# Refining a minibinder against a Paraburkholderia phosphohydrolase

Target, a phosphohydrolase from Paraburkholderia: MFASLEARRLDIPVTVDLLFVSAHFAHMGLSSSYANSTQRYELDGADAAKNFLANEGVRRVHCAAAWDAISLHTTPGVTERMNGLTRLLAYGVRADLFGDGVDRVSQMQRSEILEAFPRGGDFANQYLEAVGRGIIHRPETTFGTASADVLERYSSTFYRGNFCGRVLGSRWDTT

Starting binder: RSERLELMAKAYDYIVKGADDEDSDESKRLFVALRSAFSVAYFFVVFFGDGDAPEIKEFLKELFDLGEKRLEK

Every structure and binding outcome here is a computed prediction, with no measurement behind it.

## Trial 1

The starting binder is our first template, the best design so far. Its Lys10, in helix 1, touches target Phe52 and forms a salt bridge with Glu56. Its Val32, in helix 2, rests on target Phe123, Gln126 and Tyr127. Is binding preserved with p.Lys10Arg and p.Val32Phe?

Prediction: No, it's reduced. Arg10 keeps the salt bridge but leaves Phe52, while Phe32 only grazes Phe123. The ring may fit poorly where valine sat.

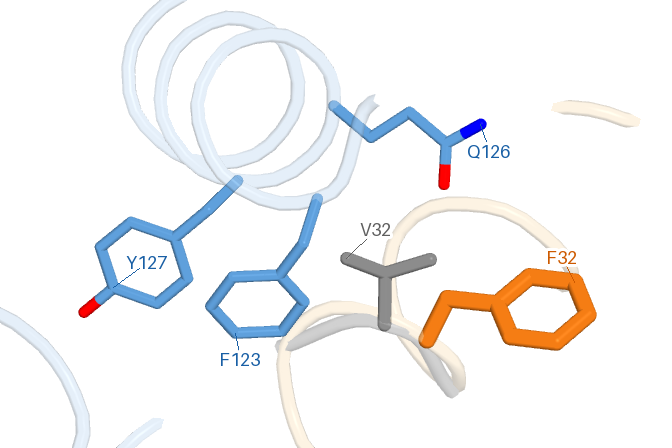
Binder p.Val32Phe beside target Phe123, Gln126 and Tyr127, with the old side chain gray, the new one orange and target residues blue. Here and below, any dashes link polar atoms that lie close in one sampled model; a bond that most other predictions lack is treated as absent in the text.

## Trial 2

Binder Ala11 lies against target Val21 and Phe52, and binder Phe44 against Val14, Thr15, Val16, Leu19 and Leu88. Are p.Ala11Val and p.Phe44Trp likely to harm binding?

Prediction: Yes, likely very harmful. No reliable bound structure emerges. Both mutations add bulk at hydrophobic contacts, so crowding at either is plausible.

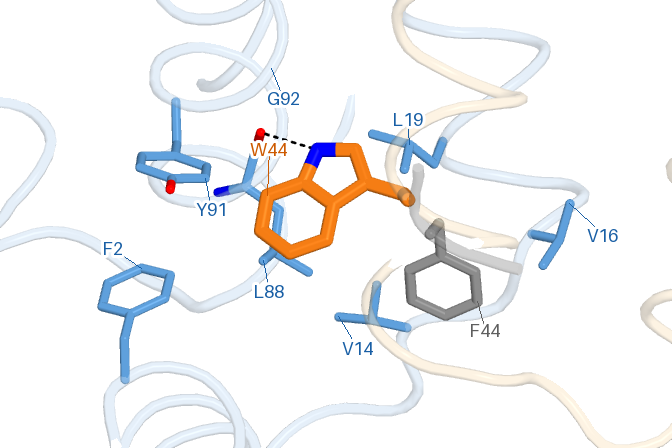
Binder p.Phe44Trp among target Val14, Val16, Leu19 and Leu88.

## Trial 3

Binder Ala33 touches target His27 and hydrogen-bonds to it through the backbone, while binder Phe44 occupies the patch around target Leu19. If we swap in p.Ala33Ser and p.Phe44Tyr, does the binder hold on differently?

Prediction: Yes, it loses some hold. The local contacts survive and Tyr44 adds a hydrogen bond to the backbone of target Val14, but binder Glu26 loses its salt bridge to target Arg133. Burying hydroxyl groups may cost more than the new bond repays.

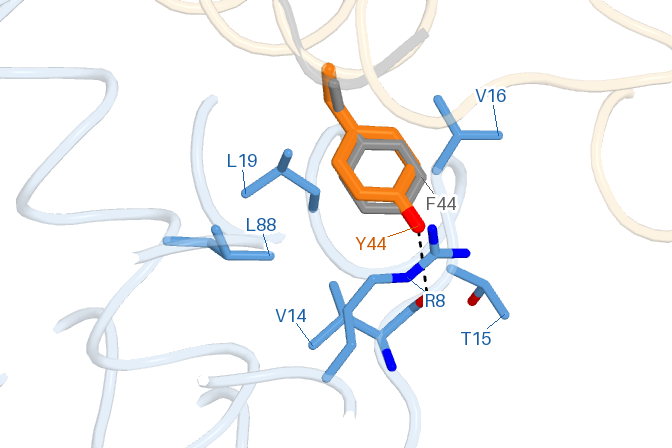
Binder p.Phe44Tyr with target Val14, Thr15, Val16, Leu19 and Leu88.

## Trial 4

In helix 2, binder Leu34 meets target His24, and binder Ala37 nestles against Phe20, Ala23 and His24. Is a variant with p.Leu34Phe and p.Ala37Val worth synthesizing for tighter binding?

Prediction: No, it probably binds much worse. Phe34 moves to target His27, Val37 loses Phe20, and binder Val40 loses target Ala23. A branched side chain at 37 may push the helices apart, though Phe34 could share the blame.

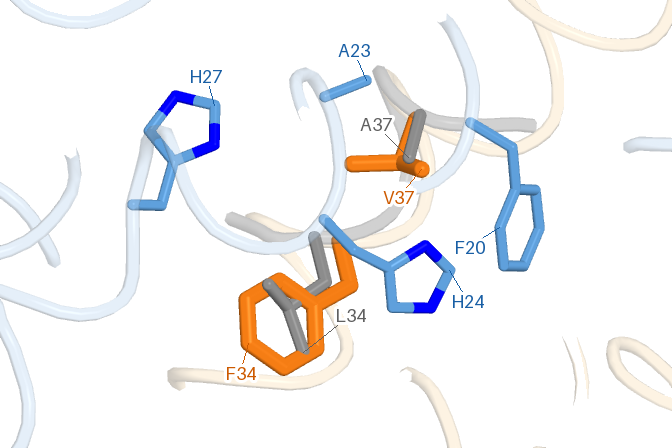
Binder p.Ala37Val and p.Leu34Phe facing target Phe20, Ala23, His24 and His27.

## Trial 5

Binder Val40 sits among target Leu19, Ala23, Gly92 and Val93, and binder Lys10 contacts Phe52 and Glu56. Do p.Lys10Arg and p.Val40Ile weaken binding?

Prediction: No, they strengthen it greatly, and this becomes the template. Arg10 keeps the salt bridge to Glu56. Ile40 has valine's neighbors, but its extra carbon may fill their hydrophobic hollow better. Since Arg10 also appeared in the unfavorable trial 1, isoleucine is the likelier contributor, although neither is tested alone.

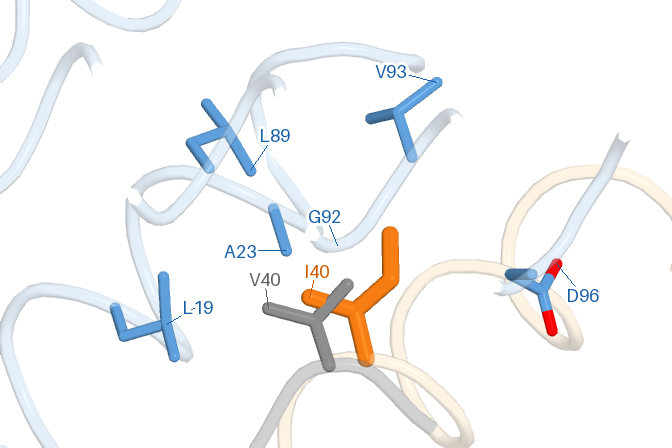
Binder p.Val40Ile among target Leu19, Ala23, Gly92 and Val93.

## Trial 6

In the new template, binder Ala33 touches target His27 and Tyr127, and binder Phe38 touches Phe20, His24 and Phe117. Is p.Ala33Phe with p.Phe38Leu an upgrade?

Prediction: Yes, an upgrade, and both are carried forward. Phe33 keeps alanine's partners and reaches target Leu30 and Ala130, apparently using spare room. Leu38 gives up His24 but retains both phenylalanines, so a ring seems unnecessary there.

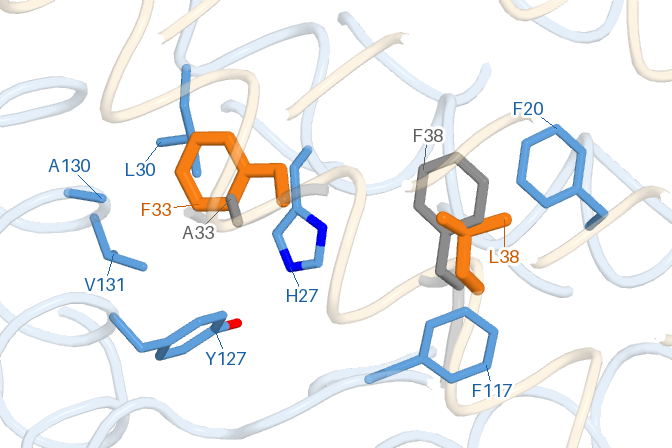
Binder p.Ala33Phe and p.Phe38Leu with target Phe20, His27, Leu30, Phe117, Tyr127 and Ala130.

## Trial 7

Late in helix 2, binder Phe43 leans on target Tyr91 and Ile113, and binder Phe47 on Phe2 and Val105. Is binding preserved with p.Phe43Met and p.Phe47Ile?

Prediction: Yes, essentially preserved, so the template stays. Met43 trades Tyr91 for target Ala95 and Asp96, and Ile47 keeps Val105. Neither position appears to require an aromatic ring.

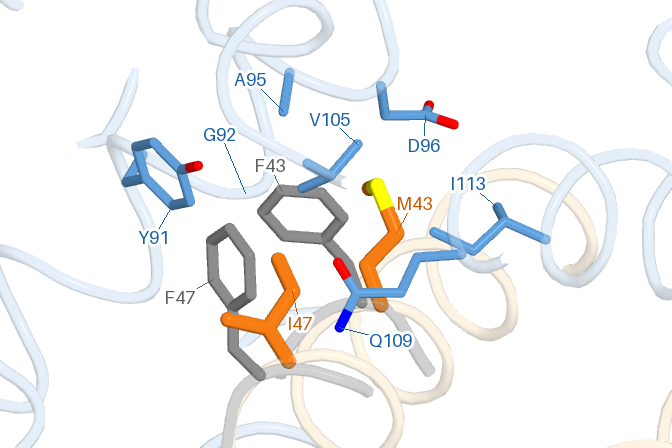
Binder p.Phe43Met and p.Phe47Ile near target Tyr91, Ala95, Asp96, Val105 and Ile113.

## Trial 8

Binder Ala37 faces target Phe20, Ala23 and His24, while binder Leu38 lies against Phe20 and Phe117. Are p.Ala37Trp and p.Leu38Asp likely to harm binding?

Prediction: Yes, likely very harmful. Trp37 hydrogen-bonds to target His27 and the Ala23 backbone, and Asp38 to His24. Yet both lose Phe20, and binder Arg35 loses its bonds to target Asp96 and Phe117. The new bonds probably cannot offset bulk in a tight spot and charge on a greasy surface.

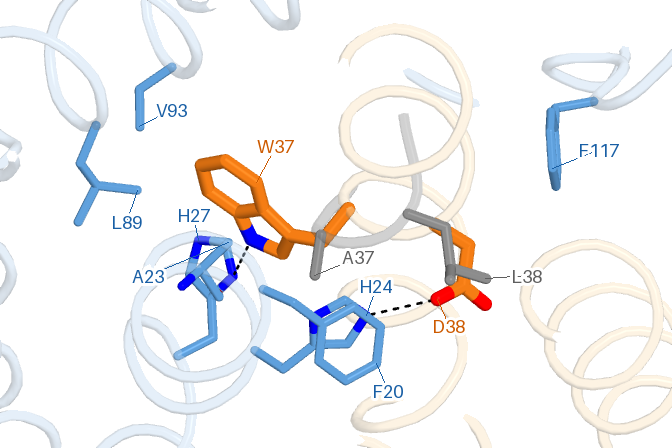
Binder p.Ala37Trp and p.Leu38Asp with target Phe20, Ala23, His24, His27 and Phe117.

## Trial 9

On helix 3, binder Lys57 forms a salt bridge with target Glu112, and binder Lys61 touches Ala116. If we swap in p.Lys57Tyr and p.Lys61Val, does the binder hold on differently?

Prediction: Yes, its grip loosens. Tyr57 settles on Ala116, while Val61 only brushes Ala116 and Phe117. Losing the charge pair is a likely cost.

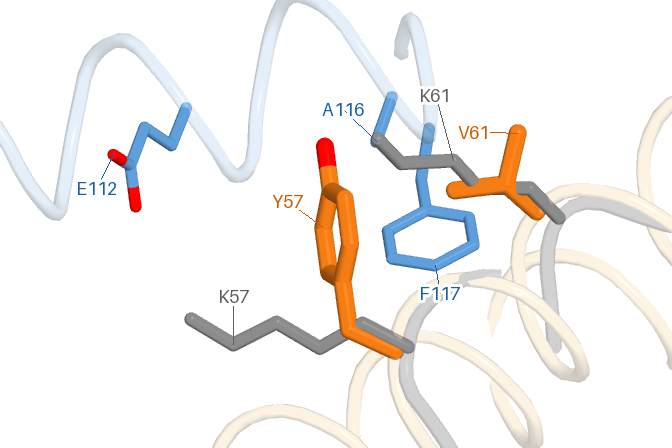
Binder p.Lys57Tyr and p.Lys61Val opposite target Glu112, Ala116 and Phe117.

## Trial 10

Binder Ile15 touches target His24 and Phe25, and binder Ala37 touches Phe20, Ala23 and His24. Binder Phe48 skims target residues 3 to 5, and binder Ile56 meets Val16. Is a variant with p.Ile15Glu, p.Ala37Lys, p.Phe48Tyr and p.Ile56Val worth synthesizing?

Prediction: No, it probably binds much worse. The complex cannot be modelled with confidence. Charges at the nonpolar positions 15 and 37 are the natural suspects.

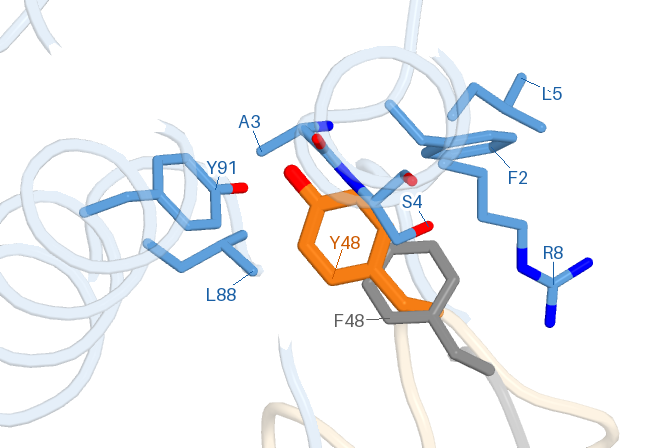
Binder p.Phe48Tyr near target Ala3, Ser4 and Leu5, with the variant overlaid on the template's pose.

## Trial 11

Binder Glu26 hydrogen-bonds to target Ser32. Binder Arg35 forms a salt bridge with target Asp96, bonds to the backbone of Phe117 and Pro118, and lies against Arg119 and Phe123. Do p.Glu26Phe and p.Arg35Leu weaken binding?

Prediction: Yes, they do. Phe26 rests on target Ser31 and Leu35 keeps much of the packing, but neither side chain can supply the lost polar bonds. That probably outweighs any relief from removing a positive charge beside Arg119.

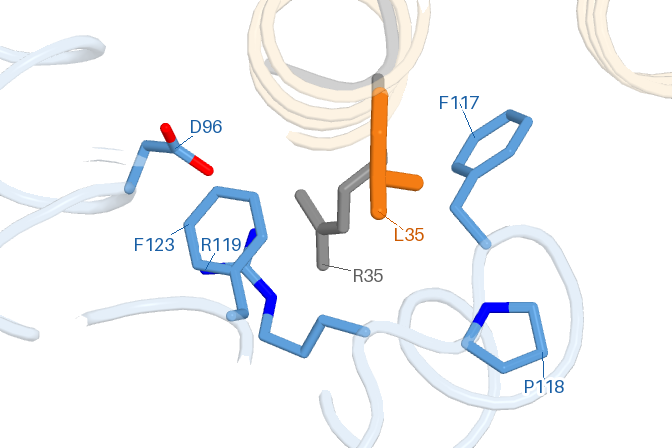
Binder p.Arg35Leu with target Asp96, Phe117, Pro118, Arg119 and Phe123.

## Trial 12

Binder Val32 touches target Gln126 and Tyr127, and binder Leu34 touches Phe20 and His24. Binder Arg35 pairs with target Asp96, and binder Phe64 covers Phe117 and Pro118. Is the combination of p.Val32Phe, p.Leu34Met, p.Arg35Val and p.Phe64Asp an upgrade?

Prediction: No, a downgrade. Phe32 trades Tyr127 for target Phe123, Met34 leaves Phe20, and Asp64 leaves Pro118. Val35 retains only Phe123. Any of these losses could contribute.

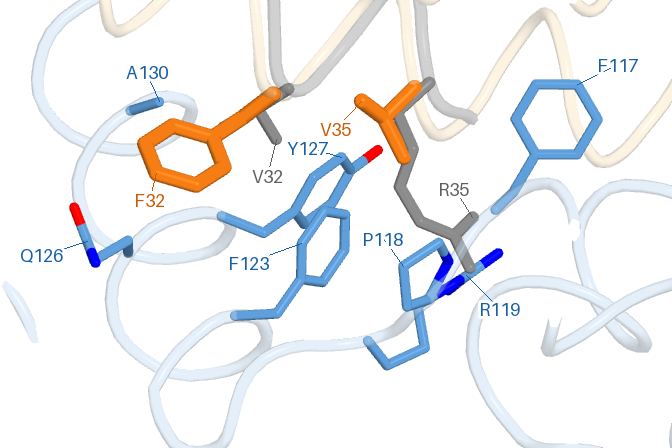
Binder p.Arg35Val and p.Val32Phe near target Phe117, Phe123, Gln126 and Tyr127.

## Trial 13

Binder Arg35 links helix 2 to target Asp96 and the Phe117 loop, while binder Leu60, in helix 3, makes only glancing contact with Phe117. Is binding preserved with p.Arg35Pro and p.Leu60Glu?

Prediction: No, it's sharply reduced, and no dependable pose is found. Proline removes arginine's bonds and may distort the helix, while Glu60 may disturb the binder's own packing.

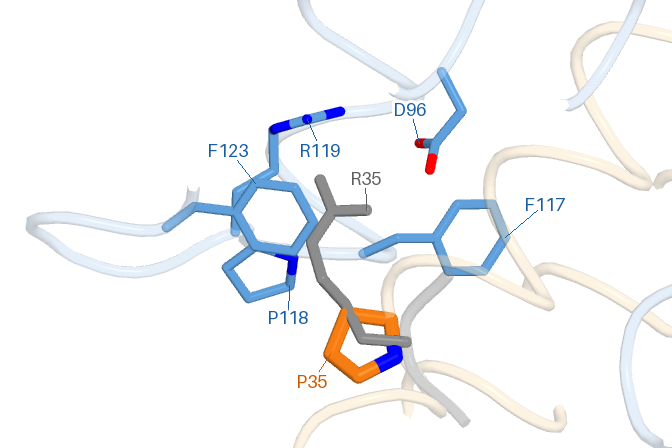
Binder p.Arg35Pro beside target Asp96, Phe117, Pro118 and Arg119.

## Trial 14

Along helix 2, Glu26 hydrogen-bonds to target Ser32, and Ser36 to target Asp96. Binder Phe43 touches target Tyr91 and Ile113, and binder Phe47 touches Phe2 and Val105. Are p.Glu26Asp, p.Ser36Met, p.Phe43Arg and p.Phe47Glu likely to harm binding?

Prediction: No, likely beneficial, and all four enter the template. Asp26 keeps the bonds to Ser32. Met36 reaches target His27, Val93, Asp96, Leu97 and Tyr127. Arg43 hydrogen-bonds to target Tyr91 and the Gly101 backbone, and Glu47 forms a salt bridge with Arg104. Filling a cavity and matching polar partners could both help, but their shares cannot be separated.

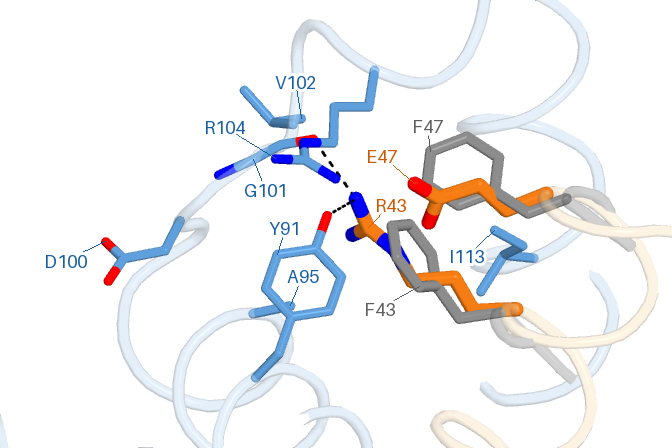
Binder p.Phe43Arg and p.Phe47Glu with target Tyr91, Ala95, Gly101, Arg104 and Ile113.

## Trial 15

Binder Leu34 touches target Phe20 and His24, and binder Arg35 pairs with Asp96. Binder Arg43 bonds to target Tyr91 and Gly101, and binder Phe64 covers Phe117 and Pro118. If we swap in p.Leu34Phe, p.Arg35Gln, p.Arg43Asn and p.Phe64Tyr, does the binder hold on differently?

Prediction: Yes, it loses some hold. Phe34 and Tyr64 keep their predecessors' partners, and Tyr64 adds a bond to the Pro118 backbone. Gln35 bonds to the same loop but loses Asp96, while Asn43 retains only target Ile113. The arginines' charge and reach are probably missed.

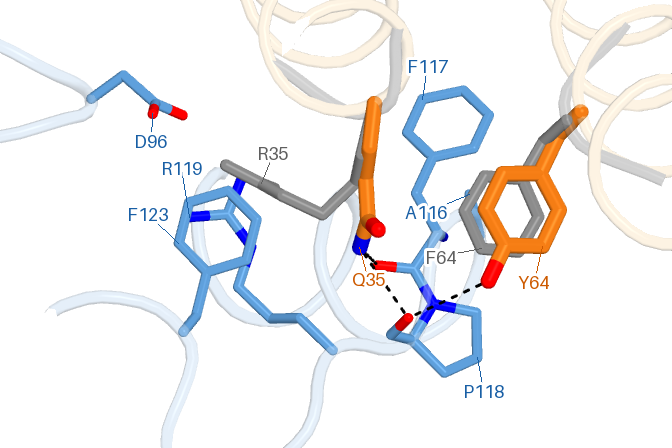
Binder p.Arg35Gln and p.Phe64Tyr near target Asp96, Phe117 and Pro118.

## Trial 16

Binder Ser39 hydrogen-bonds to target Asp96 and touches Phe117, while binder Val46 rests on Gln109 and Ile113. Is a variant with p.Ser39Arg and p.Val46Leu worth synthesizing for tighter binding?

Prediction: Probably not; binding looks unchanged, and the template stays. Leu46 keeps valine's partners. Arg39 takes over the Asp96 salt bridge and the Phe117 backbone bond from binder Arg35, which shifts toward target Arg119 and Gln126. One arginine seems simply to stand in for the other.

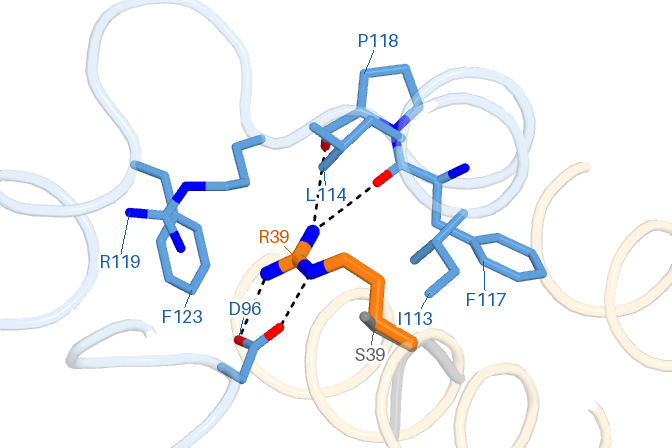
Binder p.Ser39Arg with target Asp96, Ile113, Phe117, Pro118 and Arg119.

## The resulting design

The best design is the template from trial 14, which also carries the mutations of trials 5 and 6. It is predicted to bind far better than the start, with a confidently modelled interface.

Final binder: RSERLELMARAYDYIVKGADDEDSDDSKRLFVFLRMALSIAYRFVVEFGDGDAPEIKEFLKELFDLGEKRLEK

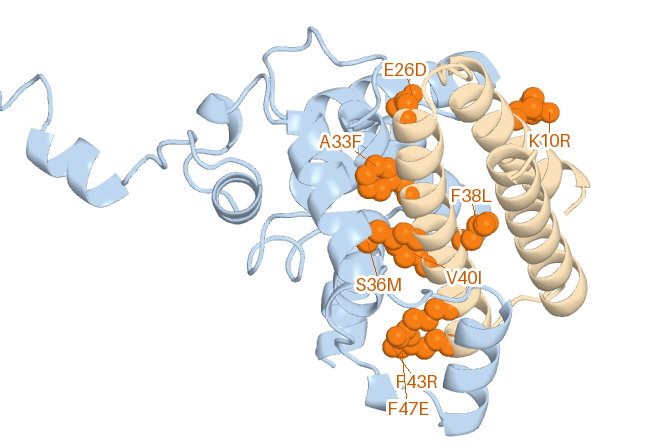
The whole final complex, with the target pale blue, the binder pale orange and side chains that differ from the start as orange spheres.

## What this target wants

Binder helix 2 carries most of the interface, and the predictions favor hydrophobic side chains sized to each site: Ile40 among target Leu19, Ala23 and Val93, Met36 toward Leu97, and Phe33 between His27 and Tyr127. They also favor a small Ala37 and a nonpolar Leu38 against target Phe20, along with Val32 and Phe44. On helix 1, Ala11 and Ile15 supply further nonpolar contact.

Around this core, the predictions favor matched polar partners: binder Arg35 with target Asp96, Arg43 with Tyr91 and Gly101, Glu47 with Arg104, Asp26 with Ser32, Lys57 with Glu112, and Arg10 with Glu56.

They argue against enlarging binder residues 32, 37 or 44, adding charge at 15, 37 or 38, and replacing Arg35 with a neutral residue, particularly proline. Because the mutations always come in groups, each single-position preference remains an inference.